# Editing a minibinder against an AsnC-family regulator

A histidine sits at the end of a target helix, just before the chain loops round into a strand. That helix, loop and strand form the site studied here, on an AsnC-family transcriptional regulator from Pararhodospirillum photometricum. All structures and binding effects below are computed, not measured.

Target: MDRFDRLILEALQEDARLPMPALAERIGLSAPACYRRVRQLRESGAIEREMAVVAPRTQGWPLSMLVLVTLERDRGPIIDETLRRLRLAPEVIDAWYVTGDHDLVLRVVARDMERYEAFTREVLHADEHVRSFTTLVVMRHAKRLAPIPWAGD

Starting minibinder: EEEVFTYQVFVSEDEVDAAWREAFRLFYYLVKRALDDGDRVALSLHYQRVRVDGKRRARIILTLRRRRR

Computed backbone of the complex, before any changes:
């Protein structure tokens, strides 16, 4: 990762829709060189995904919850099974396996509380590997996804 | 000054769906009131599987803490 790659990542985190000629001019490279570097950053996984960030309300999902999940202990393969099921649930838009008193943290969206209650029955209650879960309603989304700054050199 | 409300039930496996729906209805009411009033509240709804003498049970806990200025 050289300084050109760092500048490319910085620019694309601000605006992923920058055309290659504009990006190249900003970075100080030819457009073909910039294209090759962006391709390499995607292939290496330095650029993980490219997607529009949409307000959940626009898609009909006005409620957001954080769900803290504890699984039955001593069940390593069970964690992978539960994670697979969560990946398939459209209400779950983020999931983390964490350290501490809980095993998973989920970000869940629902159009209303009735749909959320149904999600808890169908996805969490129905999974016998889930020992407990706690629902926290997001009252305010204080800061949304932001660019990842470079660590100091 | 702080007001604390706790709703807690401990039910058999056969009663879980009904108990959860009742607890969730109360949770929903409290969330709506918190949003409408603008009060500072901490609200959580907790579900836990429990085994007692080999039988499956569930504990459901709803907690609300409300702070005043």
């Amino acid at each position: 990762m050289d300084r050109f790659d760092r500048l490319i990542l910085e620019a694309l985190q601000e605006d992923a829709r920058l055309p290659m000629p504009a990006l190249a001019e900003r970075i100080g490279l030819s457009a073909p060189a910039c294209y090759r570097r962006v391709r390499q950053l995607r292939e290496s996984g330095a650029i993980e995904r490219e997607m529009a960030v949409v307000a959940p309300r626009t898609q009909g999902w006005p409620l957001s919850m954080l769900v803290l999940v504890t699984l039955e202990r001593d069940r390593g393969p069970i964690i992978d099974e539960t994670l697979r099921r969560l990946r398939l649930a459209p209400e779950v838009i983020d999931a983390w396996y964490v350290t501490g008193d809980h095993d998973l943290v989920l970000r869940v969206v629902a159009r209303d509380m009735e749909r959320y209650e149904a999600f808890t029955r169908e996805v969490l209650h129905a999974d016998e590997h889930v020992r407990s879960f706690t629902t926290l309603v997001v009252m305010r989304h204080a800061k949304r996804l932001a660019p990842i700054p470079w660590a100091g050199d | 000054e702080e007001e604390v409300f706790t709703y807690q039930v401990f039910v058999s496996e056969d009663e879980v769906d009904a108990a959860w729906r009742e607890a969730f209805r109360l949770f929903y009411y409290l969330v709506k009131r918190a949003l409408d009033d603008g009060d500072r509240v901490a609200l959580s709804l907790h579900y836990q599987r429990v085994r007692v003498d080999g039988k499956r049970r569930a504990r459901i806990i709803l907690t609300l803490r409300r702070r005043r200025r």

The binder lays its first helix across the site and pairs its second strand with the target's strand. Edits are always to the binder, and residues numbered above 100 are the target's. Each trial is compared with the reference, the best design so far.

## Trial 1: L45Y+R56D

Q: Is predicted binding better after L45Y+R56D, or not?

A: Not. It's far worse. On the second strand, L45 makes a backbone hydrogen bond with T135, whereas tyrosine only grazes the target. R56D removes the third strand's salt bridge to E128. W20 also loses H125, and F27 loses T135 and V137. Either edit could be responsible.

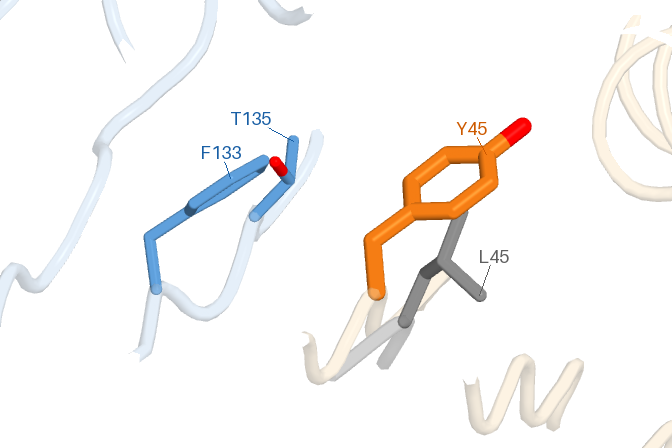
L45Y near F133 and T135, with the old side chain gray, the new one orange and target residues blue. The close-ups each come from a single predicted structure, whose polar contacts are dashed; only those that persist from model to model count as bonds in the text.

## Trial 2: L43F+R49N

Q: True or false: L43F+R49N makes the design a weaker predicted binder.

A: True, it becomes weaker. R49, on the second strand, hydrogen-bonds to the backbone of H125, D127 and V130. The shorter asparagine keeps V130 and the strand pairing with R131 but misses the others, a plausible cost. F43, like the leucine it replaces, hardly meets the target.

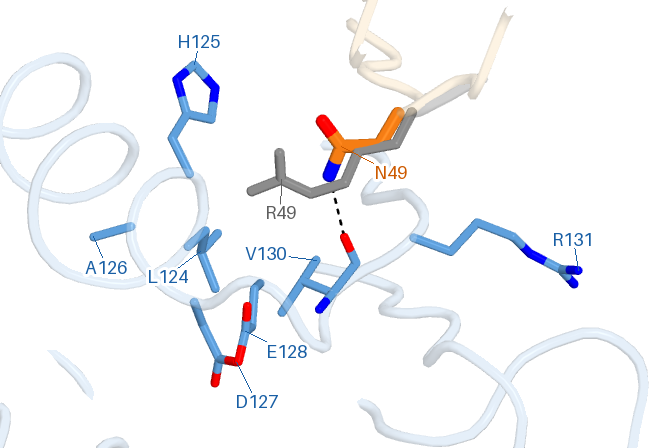
R49N beside the target's L124 to E128, V130 and R131.

## Trial 3: W20Y+Y47V

Q: Does W20Y+Y47V represent an improvement in modelled binding?

A: No, a regression. W20 on the helix and Y47 on the strand both lie against H125 and F133. Y20 keeps the hydrogen bond to T120 but leaves that pair, while V47 retains only F133. Uncovering the histidine probably hurts.

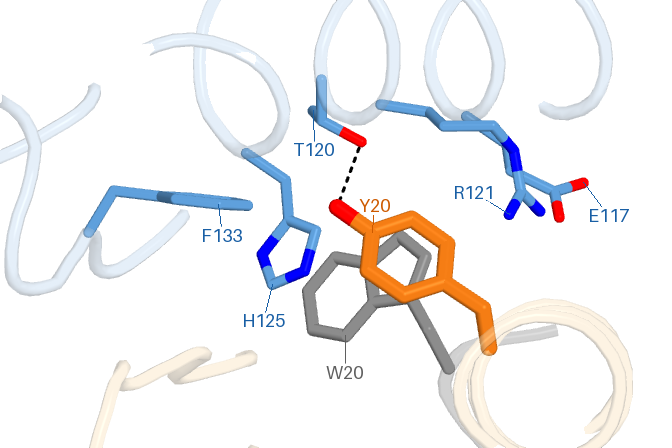
W20Y among E117, T120, R121, H125 and F133.

## Trial 4: W20I+F24Y+S44G

Q: Up, down, or flat: how does W20I+F24Y+S44G affect predicted binding?

A: Down, sharply, with no reliable placement of the binder. Isoleucine lacks W20's broad ring and hydrogen-bond donor. F24Y adds a hydroxyl where the helix meets M113, Y116 and E117, and glycine may loosen the strand. Their effects cannot be separated.

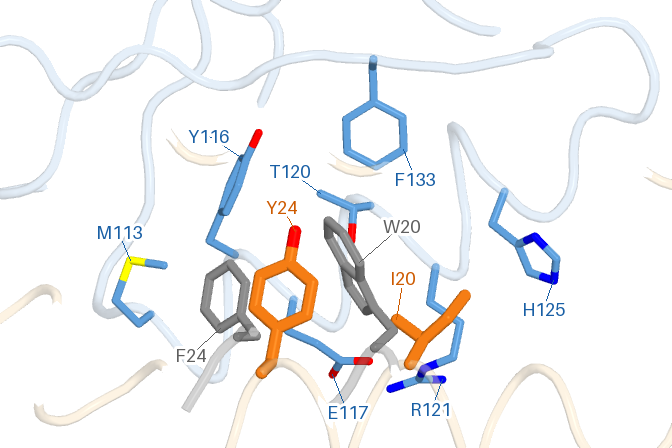
F24Y and W20I with M113, Y116, E117, T120, H125 and F133.

## Trial 5: R21M+Y28W

Q: Is computed binding better after R21M+Y28W, or not?

A: Not better; about unchanged. Both positions are on the helix. Methionine still rests against E117, giving up R21's salt bridge but also its like-charge approach to R121. W28 keeps M113 and reaches the target's L63. Gains and losses may cancel, and neither edit is kept.

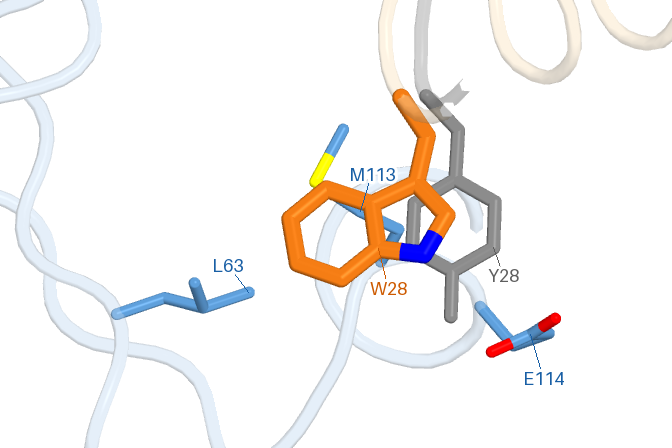
Y28W near the target's L63, M113 and E114.

## Trial 6: S44Y+R49H

Q: True or false: S44Y+R49H is expected to weaken binding.

A: True, it does. Tyrosine reaches T134 and L136, which S44 only brushes. H49 stays paired with R131 but loses the hydrogen bonds to H125, D127 and V130. Those bonds seem to matter more than the added packing.

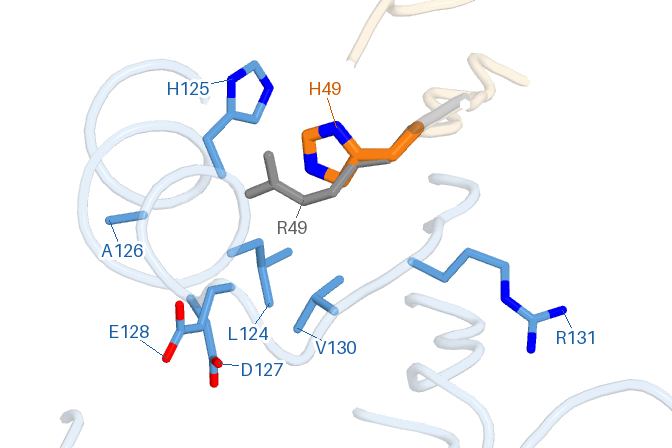
R49H beside H125, D127, V130 and R131.

## Trial 7: R21Q+F27I+Y47H

Q: Does R21Q+F27I+Y47H represent an improvement in predicted binding?

A: No, a large regression, and the binder's position becomes uncertain. The edits remove the charge facing E117, the helix's ring over T135 and V137, and the tyrosine against H125 and F133. No single one can be blamed.

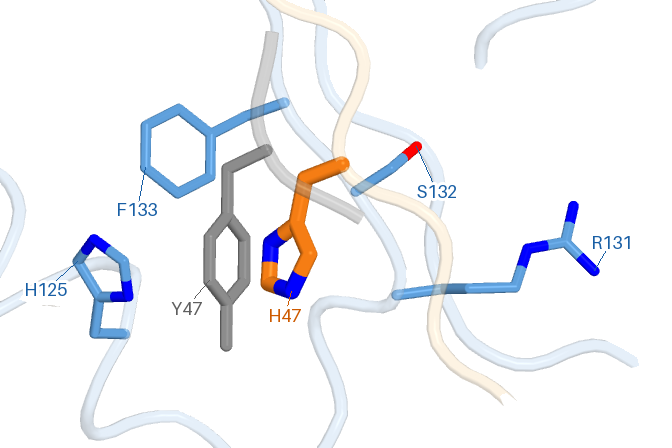
Y47H, laid onto the earlier design's pose, with H125 and R131 to F133.

## Trial 8: W20H+Q48Y

Q: Up, down, or flat: where does W20H+Q48Y send modelled binding?

A: Far down. H20 hydrogen-bonds to E117 instead of T120 and no longer reaches F133, while Y48 loses the strand's contact with S132. The binder shifts: V16 meets H125, and L35 and V41 replace F27 and V31 at V137. The smaller ring may anchor the helix less well.

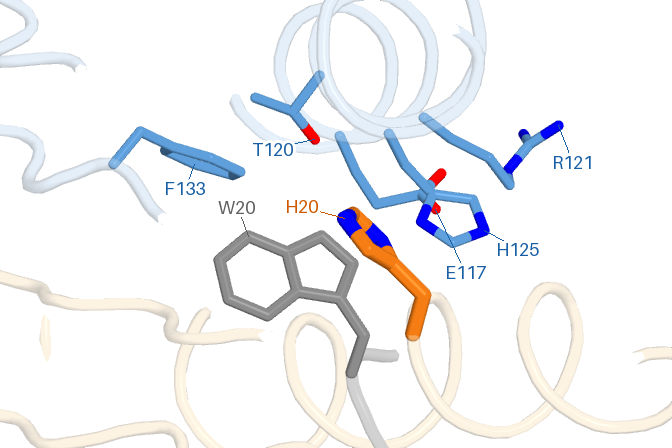
W20H among E117, T120, R121, H125 and F133.

## Trial 9: L45H+Q48W

Q: Is predicted binding better after L45H+Q48W, or not?

A: Not. It's much worse. Position 45 now pairs its backbone with F133 instead of T135, and position 48 contacts R131 instead of S132, suggesting a distorted strand pairing. R49 loses its bond to V130, F27 leaves T135, and V31 leaves V137.

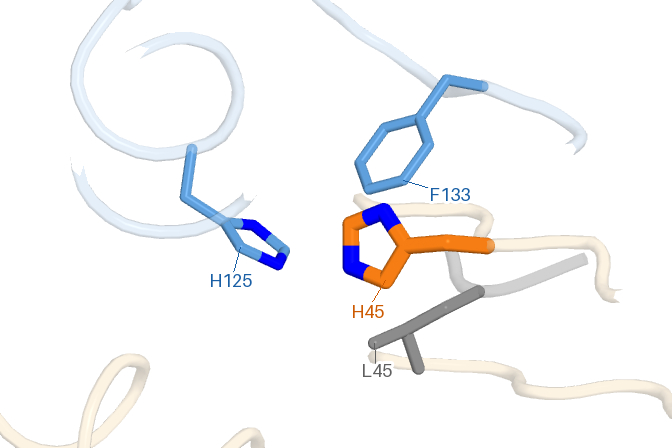
L45H with H125 and F133, the old binder laid onto the new pose.

## Trial 10: R21H+L43F

Q: True or false: R21H+L43F makes a weaker binder in the prediction.

A: True. Histidine trades the salt bridge to E117 for a hydrogen bond, and W20 loses touch with E117. F43 gains M139. Since trial 5 gives up the same salt bridge without a net penalty, the contacts don't clearly explain this drop.

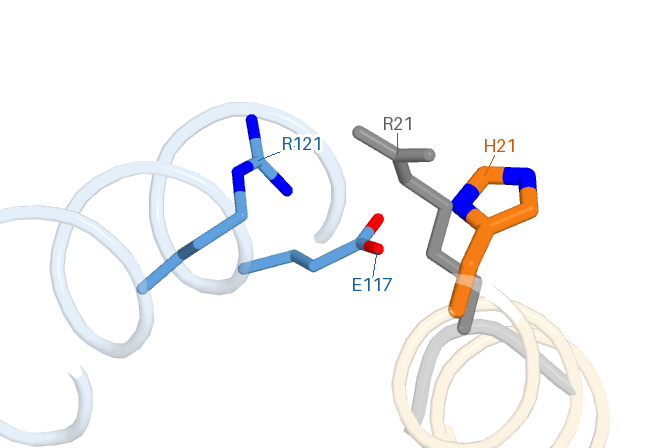
R21H near E117 and R121.

## Trial 11: Y47Q+R49M

Q: Does Y47Q+R49M represent an improvement in computed binding?

A: No, a steep regression, with no trustworthy bound arrangement. Glutamine offers H125 and F133 no ring, and methionine's side chain cannot donate hydrogen bonds to the loop backbone. This end of the strand probably loses both its holds together.

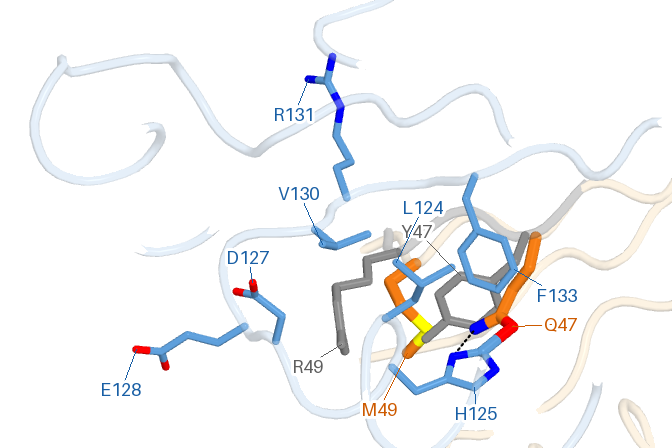
Y47Q and R49M with H125, D127, V130, R131 and F133.

## Trial 12: F27G+L43Y+Y47F

Q: Up, down, or flat: how does F27G+L43Y+Y47F affect expected binding?

A: Down. F47 preserves the tyrosine's contacts, so the other edits are likelier causes. Glycine strips away F27's cover of T135 and V137 and may destabilize the helix. Y43 reaches V137 and V16 reaches H125, but V31 loses V137.

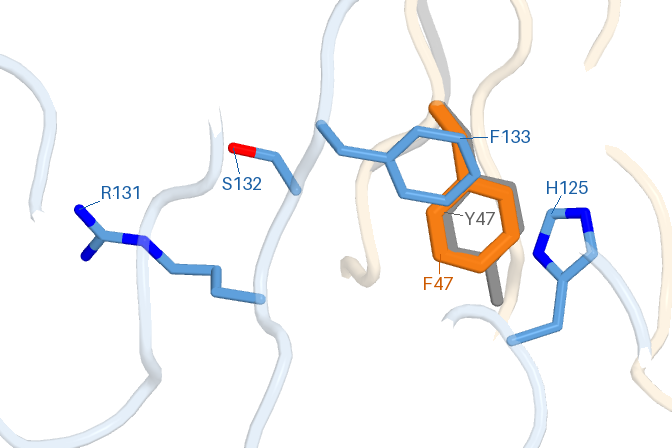
Y47F beside H125, R131, S132 and F133.

## Trial 13: W20F+F24M+F27Q

Q: Is modelled binding better after W20F+F24M+F27Q, or not?

A: Not. It's far worse, and no dependable pose emerges. Much of the helix's binding face changes at once: position 20 loses its donor for T120, position 24 becomes flexible, and position 27 turns polar beside the hydrophobic V137. Any of these could contribute.

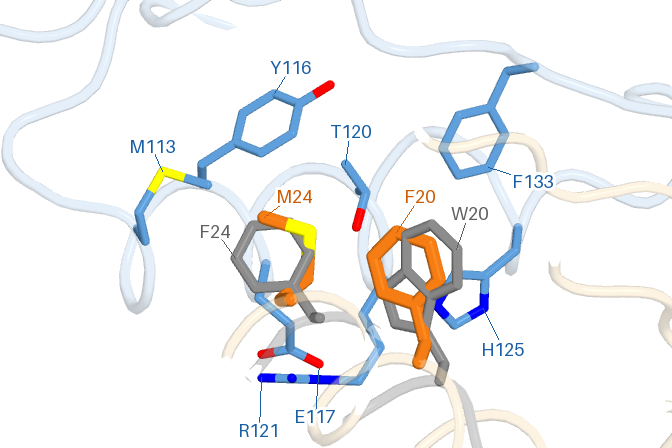
W20F and F24M with M113, Y116, E117, T120, H125 and F133.

## Trial 14: L45E+R49Y

Q: True or false: L45E+R49Y is predicted to weaken binding.

A: True, and greatly, leaving the pose unresolved. Glutamate puts a charge into the strand where it pairs with T135. Tyrosine replaces the flexible, positive side chain that bonds to the loop backbone with a rigid, neutral one. Both are plausible liabilities.

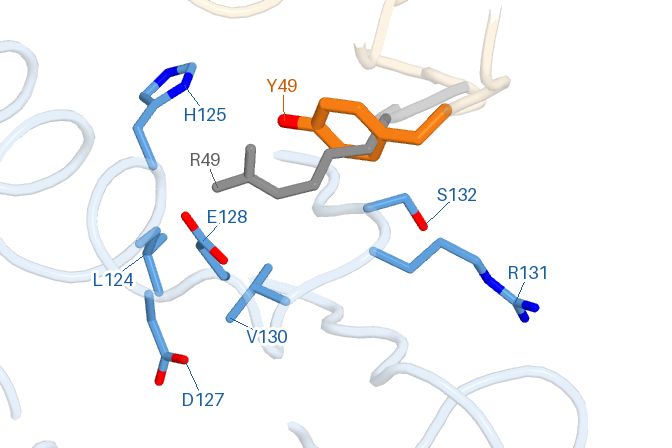
R49Y, laid onto the earlier design's pose, near H125, D127, V130 and R131.

## Trial 15: L43I+L45E

Q: Does L43I+L45E represent an improvement in expected binding?

A: No, a major regression, again without a credible pose. L43I is a conservative change at a position that scarcely reaches the target, so suspicion falls on L45E. Leucine's listed bond uses only its backbone, but its side chain may support the binder's fold or strand alignment.

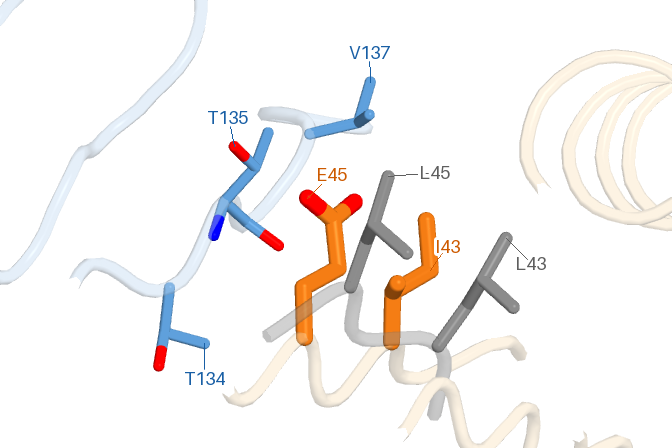
L45E and L43I, laid onto the earlier design's pose, with T134, T135 and V137.

## Trial 16: F24I+R49K

Q: Up, down, or flat: how does F24I+R49K affect predicted binding?

A: Up. Isoleucine keeps the phenylalanine's contacts with M113, Y116 and E117, so a ring appears unnecessary there. Lysine preserves the hydrogen bonds to H125, D127 and V130 and adds packing against H125 and V130. Its long, positive side chain may fit the backbone carbonyls more snugly, though neither edit is tested alone. W20 loses contact with E117. Both edits enter the reference.

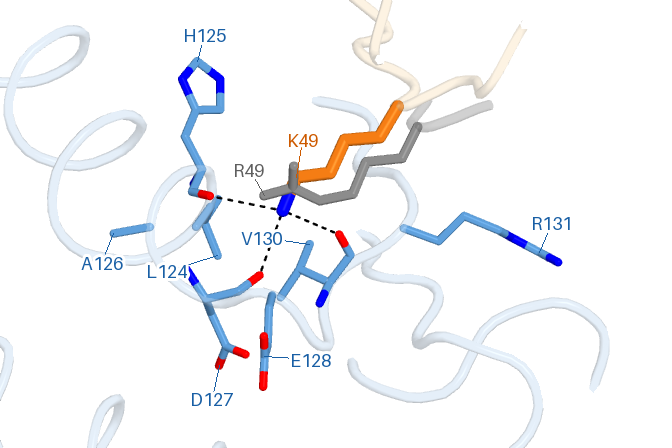
R49K beside the target's L124 to E128, V130 and R131.

## Trial 17: R21K+Y47V

Q: Is computed binding better after R21K+Y47V, or not?

A: Not. It's far worse than the new reference. K21 only skims E117, where R21 rests against it. V47 keeps F133 but loses H125, and W20 also leaves H125 while regaining E117. As in trial 3, the loss coincides with an uncovered histidine.

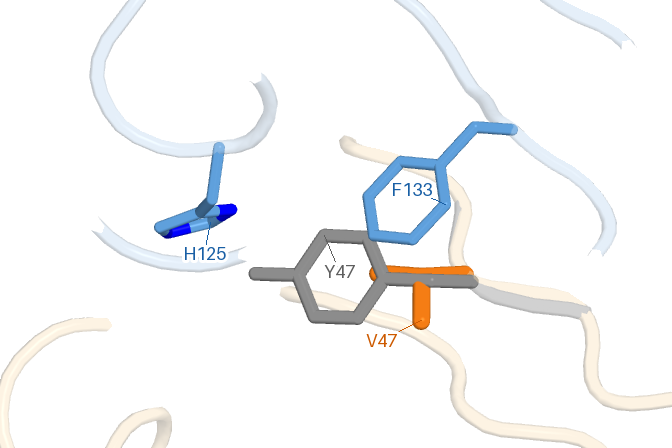
Y47V with H125 and F133.

## Trial 18: Y28D+D36E+Q48E

Q: True or false: Y28D+D36E+Q48E makes the design a weaker predicted binder.

A: False, it becomes stronger. D28 keeps M113 but loses the target's L63, which Y28 touches in the reference. E48 keeps S132, helix position 36 stays out of steady contact, and W20 regains E117. These contacts explain little. Added negative charge may suit a site bearing R121 and R131, but no new salt bridge appears. All three edits are carried forward.

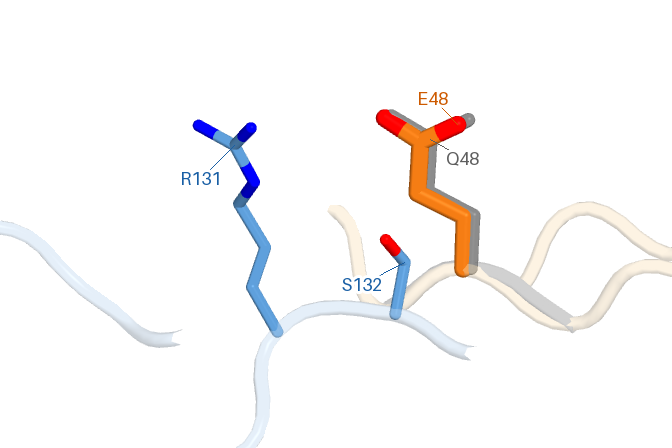
Q48E beside R131 and S132.

## The final design

The best design combines F24I+Y28D+D36E+Q48E+R49K. Its predicted binding is far better than the start's, and its interface is modelled with confidence.

Final sequence: EEEVFTYQVFVSEDEVDAAWREAIRLFDYLVKRALEDGDRVALSLHYEKVRVDGKRRARIILTLRRRRR

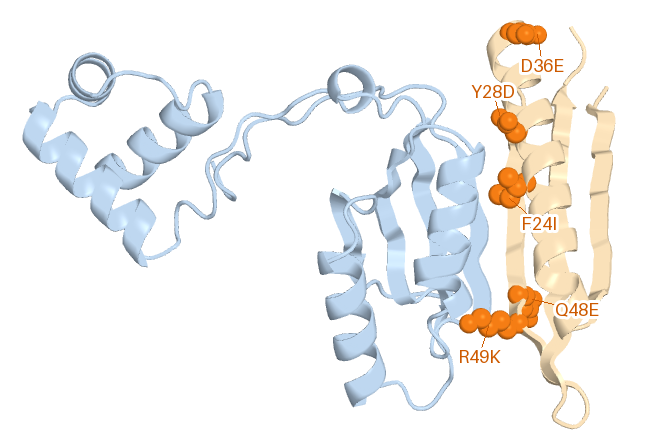
The final complex, target pale blue and binder pale orange, with side chains that differ from the start as orange spheres.

## What this target wants

The predictions favor large aromatics around the target's H125 and F133: tryptophan at binder position 20, also hydrogen-bonding to T120, and tyrosine at 47. Phenylalanine at 47 keeps the contacts, although that variant fares worse overall. Position 49 suits a long, positive hydrogen-bond donor for the backbone of H125, D127 and V130, with lysine in the best design.

Along the helix, they favor hydrophobic side chains: I24 against M113, Y116 and E117, F27 and V31 over V137, and L35 at M139. Along the strand, they favor intact backbone pairing of positions 45, 47 and 49 with T135, F133 and R131. Acidic residues fit at 28, 36 and 48.

Designs that shrink W20 or F27, replace L45, put a non-aromatic residue at 47, a bulky aromatic at 48 or a neutral residue at 49 all fare worse in the predictions. Because every trial combines edits, these are patterns to avoid rather than isolated effects.